The starting design is a helical minibinder of 89 residues, and modeling finds no reliable placement for it on its target, the coenzyme Q (ubiquinone) biosynthesis protein Coq4 from Flavobacteriaceae. All structures here are computed, so every effect on binding is a prediction rather than a measurement.

Target: MKELIIETLYKSIKKPYQMAFKKTVDAWNVSISEFLQYDENSLGFHLGCFLLKYNFQVQPQLEEHDVYHVLTNTGITVKDEIDMQFYLFGNGKRSPFVLIVLLTGILFYPFEYKSFINSYRKGKNAHQFYHLNFLKMLHIPLKDIQFSFNIK

Starting design: SSEEEELDVKGVKKTLEELKEEYKKLKENPTKESIEEMIEKVESLISRINLFLKVAETEGYGTPEQVKQLREAKKEAEKILEELKKMLQ

Here is the predicted structure of the unmutated complex.
């Protein structure tokens, strides 16, 4: 019940933020089938695999969010999403969405604080990657990106 | 910004300066462990520079000045790496 309420609230905040963000970021216009045509070691291929694994559709202007899941190897539960935002916060991202999700995690998942701190430390120890133009990097092997930015 | 930092030259230069400062401190009291740790950091920076240079080449991405700055940073990092490797043997 608590988790269902929080999941609903999270989804309710995510959609309005996505729509507002839409005005400032161009959609990639890359389909799942196009992602899967990249080399099997590439960021693009793994992003396609991530979308298929979770039966997701490409959401225009949220491609970057999905890349973060692939780069950080982070799952899709509400807790996993909060962990990922702590990771991005440690990496230097300061968007309103990040800040809202951090606050949600503190208020509604206080017992997960060790996981949140660990994610923050991983993001801080990585080189800054949150601002990169991933559309231009789809052909690059995923492992090379992770090594180059110390993403663990 | 008008000159979008798509190749993240600022990030590369920041890391290089931090590594230079760390290298100066390391030379005052070198240990095998600290040398090996720094080698990994310098190799990671070189890999990141090579990744950005590859993107610039394949995608027509970045300005000639940004590419020049990346190549210069790479040369400095490679010099530090060579010196660190000599310190081990």
């Amino acid at each position: 019940m608590k988790e269902l309420i929080i999941e609903t609230l999270y989804k309710s905040i995510k959609k309005p933020y996505q729509m507002a963000f839409k005005k400032t970021v161009d959609a990639w216009n890359v389909s799942i089938s196009e992602f899967l045509q990249y080399d099997e070691n590439s960021l693009g291929f793994h992003l396609g695999c991530f979308l298929l694994k979770y039966n997701f559709q490409v959401q225009p202007q949220l491609e970057e969010h999905d890349v973060y899941h692939v780069l950080t190897n982070t799952g899709i539960t509400v807790k996993d999403e909060i962990d990922m935002q702590f990771y991005l916060f440690g990496n230097g991202k300061r968007s309103p969405f990040v800040l809202i999700v951090l606050l949600t995690g503190i208020l509604f998942y206080p017992f997960e604080y060790k996981s949140f701190i660990n994610s923050y430390r991983k993001g801080k120890n990585a080189h800054q990657f949150y601002h990169l133009n991933f559309l231009k990097m789809l052909h690059i092997p995923l492992k090379d990106i992770q090594f180059s930015f110390n993403i663990k | 910004s008008s000159e979008e930092e798509e190749l993240d030259v600022k990030g590369v230069k920041k890391t290089l300066e931090e590594l230079k400062e760390e290298y100066k401190k390391l030379k005052e009291n070198p240990t095998k462990e600290s040398i090996e740790e720094m080698i990994e950091k310098v190799e990671s920076l070189i890999s990141r520079i090579n990744l950005f240079l590859k993107v610039a080449e394949t995608e027509g991405y970045g300005t000639p000045e940004q590419v020049k700055q990346l190549r210069e940073a790479k040369k400095e990092a490679e010099k530090i790496l060579e010196e660190l490797k000599k310190m081990l043997q």

## Mutant 1: V55L

V55L is predicted to bind far better than the starting design. The binder now adopts a defined pose, with L55, on its second helix, resting against target M137. Leucine extends one carbon farther than valine, which may let it reach the flexible, nonpolar methionine. This mutant becomes the incumbent, the best design so far and the base for further mutations.

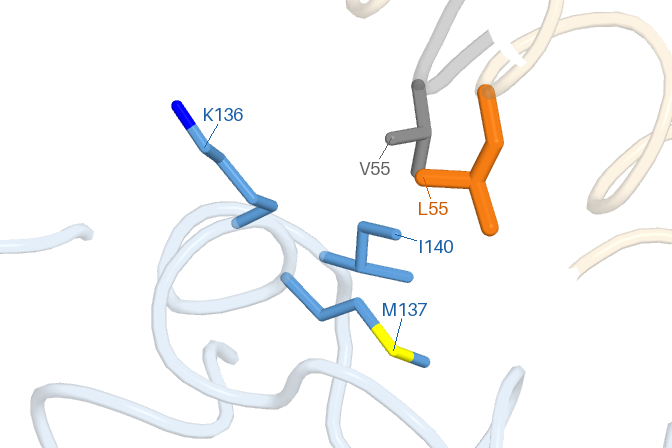
V55L beside target K136, M137 and I140, with the old side chain gray, the new one orange and target residues blue. Dashes in these pictures mark polar contacts in a single prediction; a bond that most other predictions lack is treated as absent in the text.

## Mutant 2: F52Y+E59Q

F52Y+E59Q is predicted to weaken binding, so the incumbent stays. Both positions lie on helix 2. Either ring at 52 contacts target F149, and Q59 still lies against target K136, but it loses the salt bridge that E59 makes there. The missing charge is the likelier cause, although this pair alone cannot establish that.

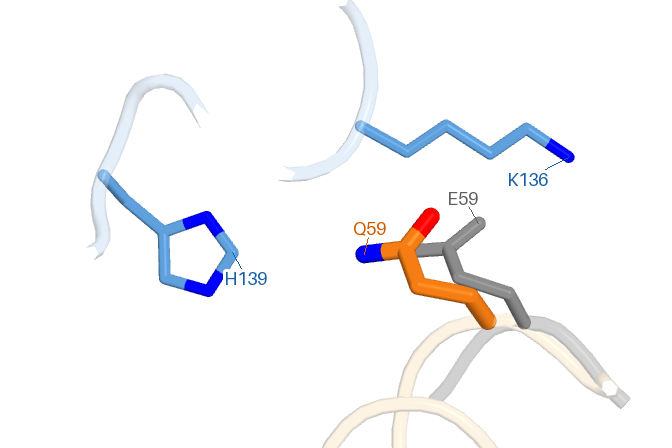
E59Q with target K136 and H139.

## Mutant 3: E43K+L55M

E43K+L55M is predicted to bind worse than the incumbent and is dropped. On helix 2, E43 leans on target F147, whereas K43 only grazes it. M55 keeps no consistent contact with the target, where leucine meets M137. Hydrophobicity alone therefore seems insufficient to hold that contact, though either mutation could account for the decline.

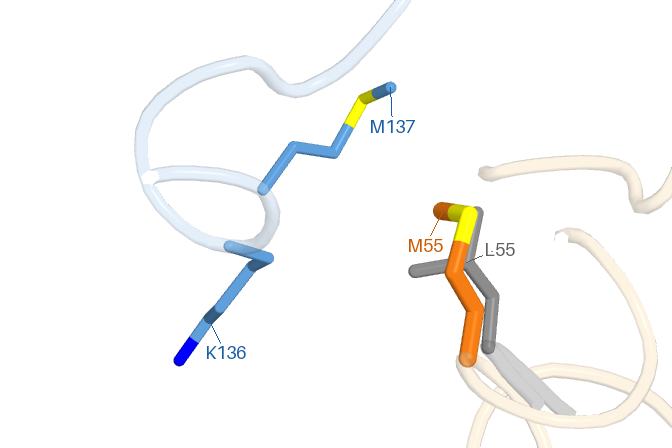
L55M near target K136 and M137.

## Mutant 4: E59Q

On its own, E59Q is predicted to be strongly deleterious and is rejected. The binder no longer has a dependable pose. Glutamine is about the size of glutamate but neutral, which points to the salt bridge with target K136 as an important anchor. Mutant 2 carries the same mutation and suffers less, hinting that its Y52 partly compensates.

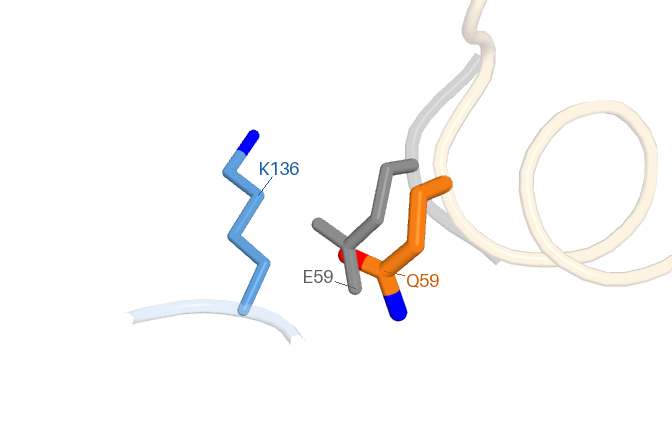
E59Q next to target K136.

## Mutant 5: E5P+S47R

The prediction for E5P+S47R is much weaker binding. In the incumbent, E5 on helix 1 only brushes target H131, while S47 nestles against F147 and S148 and hydrogen-bonds to S148, including through the backbone. The mutant cannot be placed reliably and is discarded. Arginine may be too large for that close approach, and proline may disturb the first helix.

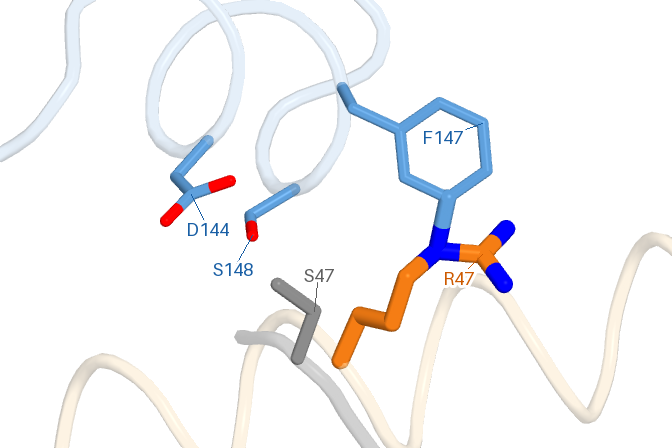
S47R with target D144, F147 and S148.

## Mutant 6: E6P+L55K

E6P+L55K is predicted to bind far worse, leaving the incumbent in place. Binder E6 makes only glancing contact with target N133, but L55 supplies the nonpolar contact with M137. A charge at that spot could explain why no clear pose emerges, as could a proline in helix 1, since proline lacks the backbone NH used in helical hydrogen bonds.

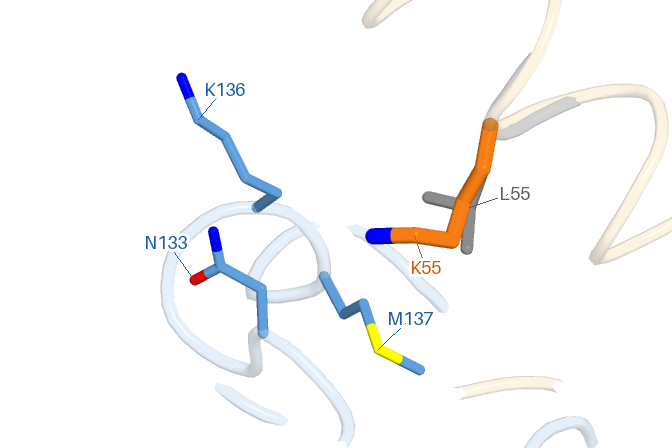
L55K, laid onto the earlier design's pose, with target N133, K136 and M137.

## Mutant 7: E40Y+L51Y

E40Y+L51Y is predicted to weaken binding sharply and is not kept. Along the incumbent's helix 2, E40 touches target F147, and L51 sits in a hydrophobic cluster formed by target M137, I140, I145 and F149. The mutant has no settled position. A bulky, polar-tipped tyrosine plausibly fits that cluster poorly, though E40Y may contribute too.

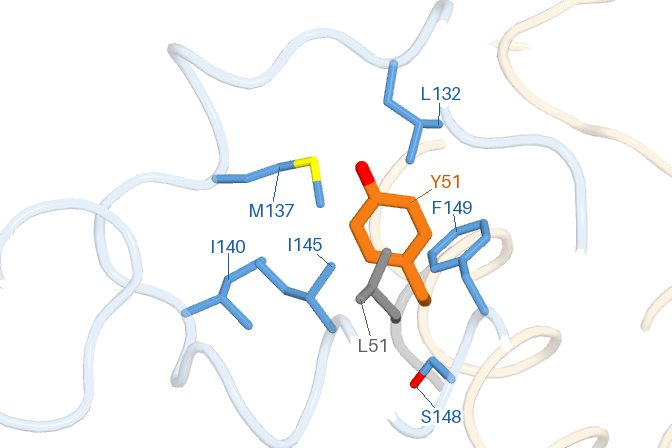
L51Y among target L132, M137, I140, I145, S148 and F149.

## Mutant 8: R48Y+F52Y

Together, R48Y+F52Y are predicted to be highly deleterious, and the incumbent stands. Its R48, on helix 2, hydrogen-bonds to target H127 and lies along H127, S148 and F149. A rigid tyrosine may be unable to copy that long, flexible reach. The pose becomes uncertain here but survives F52Y in mutant 2, so suspicion falls mainly on R48Y.

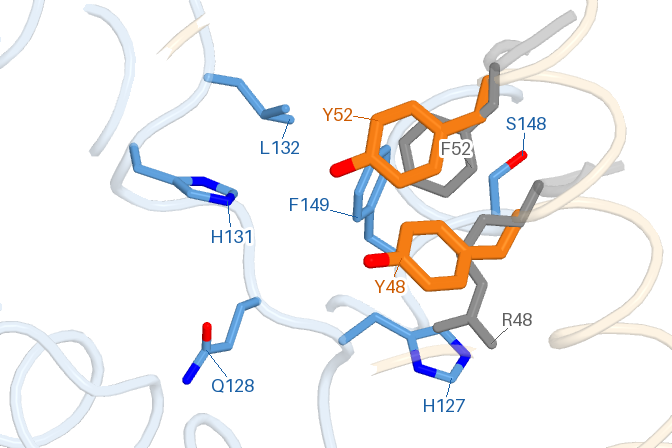
R48Y+F52Y with target residues including H127, S148 and F149.

## Mutant 9: Q69E+Q89E

Q69E+Q89E is predicted to be neutral and is not carried forward. Binder position 69 is on helix 3 and position 89 ends the chain, and neither engages the target consistently before or after. The added negative charges are probably too remote to matter.

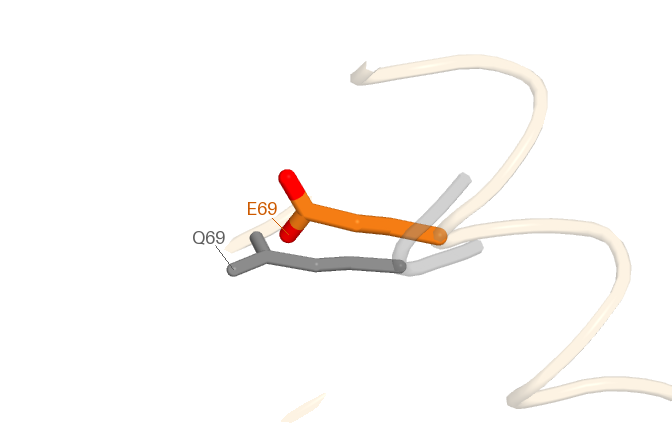
Q69E, with no target residue near enough to draw.

## Mutant 10: E6L+Y61W

With E6L+Y61W, the design is predicted to bind much worse, so both mutations are dropped. The incumbent's Y61, in the loop after helix 2, hydrogen-bonds to target N133, which E6 also skims. Tryptophan is larger and lacks tyrosine's hydroxyl, and leucine's side chain cannot hydrogen-bond. Losing polar partners for N133 may be why the mutant finds no convincing placement.

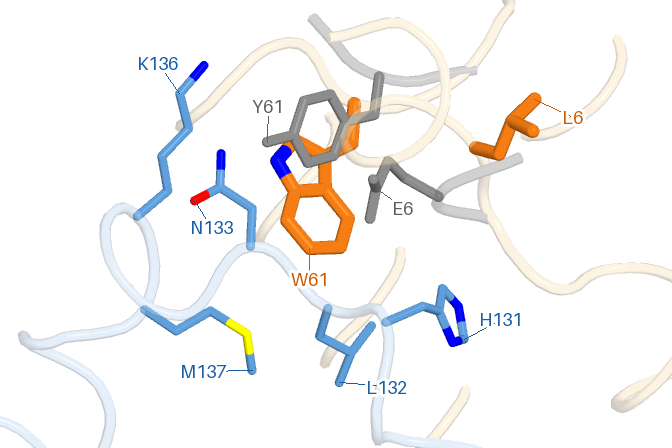
E6L+Y61W with target H131, L132, N133, K136 and M137.

## Mutant 11: L55Y+E59I

L55Y+E59I is predicted to be severely deleterious and is rejected. Isoleucine cannot form the salt bridge to target K136, and tyrosine puts a broad ring where leucine meets M137. These neighboring contacts are altered at once, so the loss of a defined pose cannot be assigned to either, though it agrees with mutant 4.

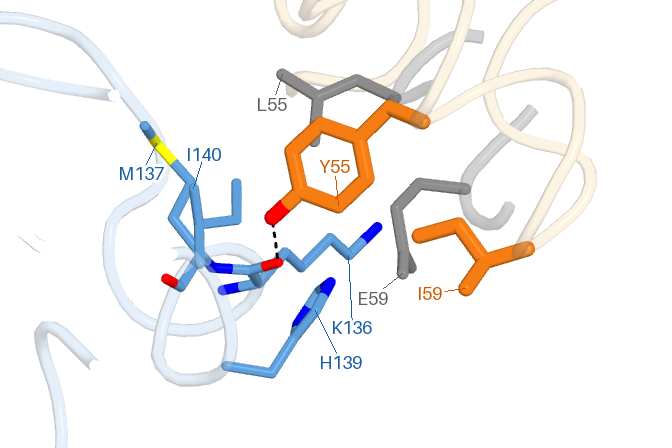
L55Y+E59I near target K136, M137, H139 and I140.

## Mutant 12: E6W+S47Q

E6W+S47Q is predicted to weaken binding greatly, and the incumbent remains. As in mutant 5, a longer side chain replaces the serine that hydrogen-bonds to target S148, and the binder's position becomes unclear. This suggests limited room at 47, but both mutants also alter helix 1, here with a large tryptophan near target N133.

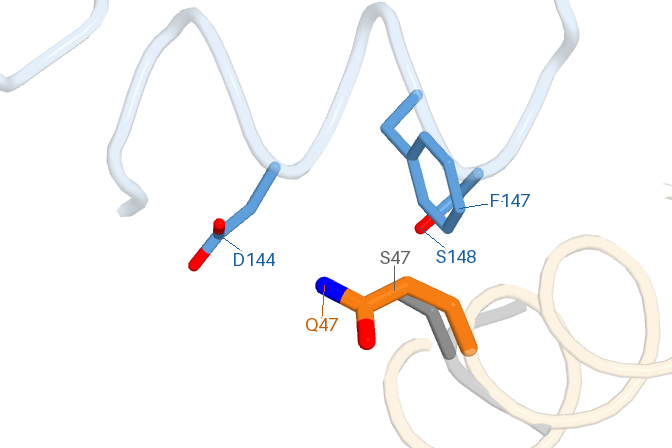
S47Q beside target D144, F147 and S148.

## Mutant 13: L51S+F52Y

Far worse binding is predicted for L51S+F52Y, which is set aside. Serine is small and polar, so it probably leaves unfilled the hydrophobic site that L51 occupies, and no reliable pose results. Read alongside mutant 7, this suggests that target M137, I140, I145 and F149 suit a medium-sized nonpolar partner.

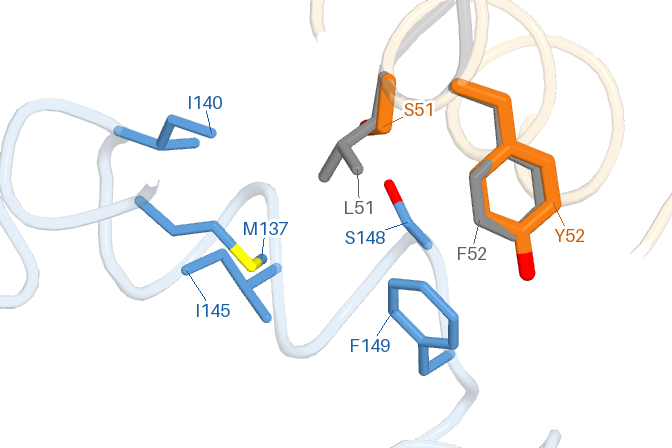
L51S+F52Y, laid onto the earlier design's pose, with target M137, I140, I145, S148 and F149.

## Mutant 14: S44V+F52Y

S44V+F52Y is predicted to strengthen binding greatly and becomes the incumbent, retaining V55L. On helix 2, V44 gives up serine's hydrogen bond to the backbone of target F147 but stays against that residue, while Y52 keeps the aromatic contact with F149. Elsewhere, binder E6 and R48 gain hydrogen bonds to the target backbone at N133 and S148, respectively. The mutated residues' own contacts do not explain the gain, which may reflect a subtle reseating of the binder.

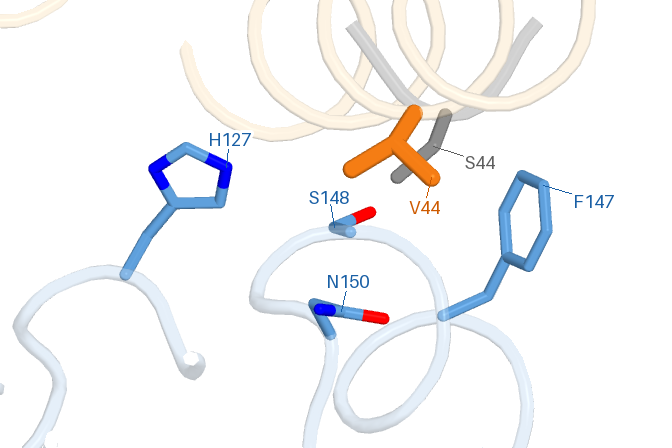
S44V with target H127, F147, S148 and N150.

## Mutant 15: L7R+G11N

L7R+G11N is predicted to be beneficial, and both mutations join the incumbent. On helix 1, L7 has no lasting target contact, whereas the long, polar R7 hydrogen-bonds to target Q128. Binder D8 gains a hydrogen bond to target H131, while E6 loses its bond to the N133 backbone. Position 11 stays out of steady contact, although replacing glycine might stabilize the helix, so the credit cannot be divided.

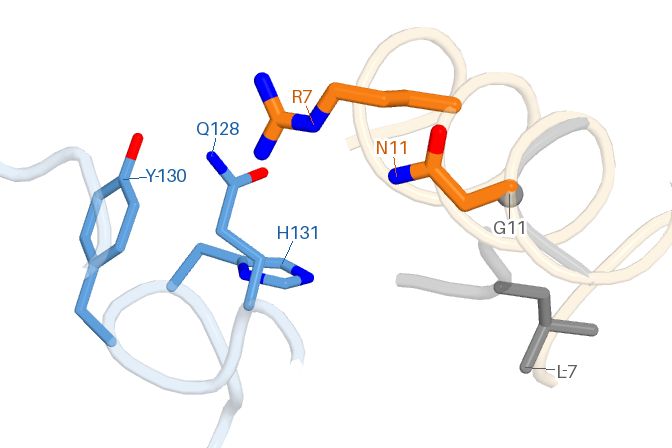
L7R+G11N with target Q128, Y130 and H131, the old binder laid onto the new pose.

## Mutant 16: V44S

The reversion V44S is predicted to leave binding about the same, so the incumbent keeps valine. V44 touches target F147 and S148. Serine loses the S148 contact but regains the hydrogen bond to the F147 backbone, and binder E40 comes against F147. This apparently even trade suggests that F52Y drives much of the gain in mutant 14, although helix 1 has changed since then.

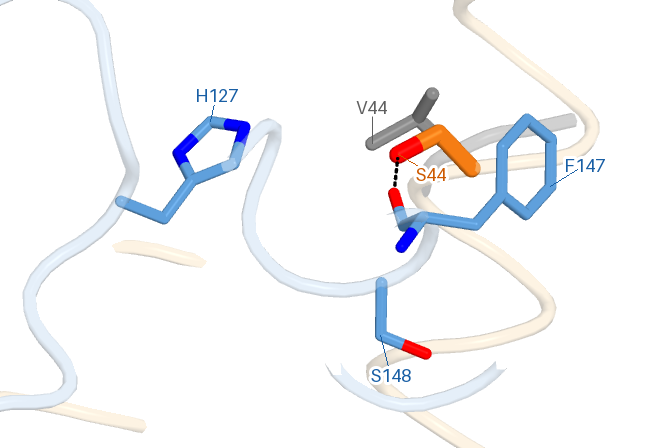
V44S beside target H127, F147 and S148.

## The final design and its lessons

The best design is mutant 15, which carries L7R+G11N+S44V+F52Y+V55L. It is predicted to bind far better than the start, with a confidently modeled interface.

Final design: SSEEEERDVKNVKKTLEELKEEYKKLKENPTKESIEEMIEKVEVLISRINLYLKLAETEGYGTPEQVKQLREAKKEAEKILEELKKMLQ

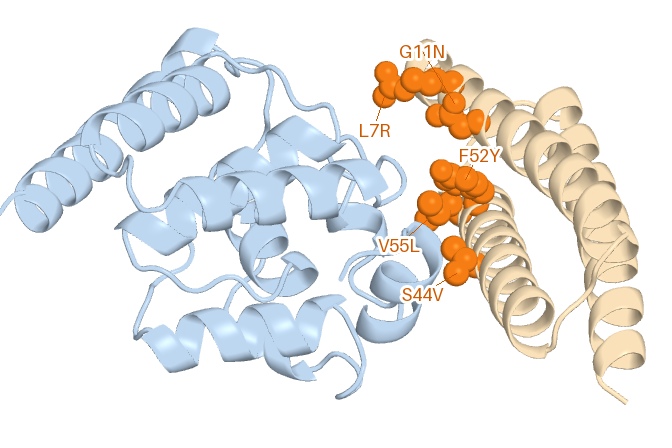
The final complex, with the target pale blue, the binder pale orange and side chains that differ from the start as orange spheres.

The predictions favor a binder whose second helix presents a closely fitted nonpolar face. That means leucine at 51 among target M137, I140, I145 and F149, leucine at 55 against M137, and an aromatic ring at 52, apparently best as tyrosine, against F149. Binder E43 and either valine or serine at 44 cover target F147.

Around this core, they favor specific polar partners: a negative charge at 59 for target K136, a small hydrogen-bonding serine at 47 for S148, and arginine at 48 for H127 and the S148 backbone. On helix 1, R7 and D8 extend the interface to target Q128 and H131.

The clearest thing to avoid is removing the charge at 59. On the less direct evidence of paired mutations, the predictions also disfavor replacing L51, L55, R48 or Y61, enlarging residue 47, and putting proline in helix 1. Adding negative charge away from the interface brings no predicted benefit.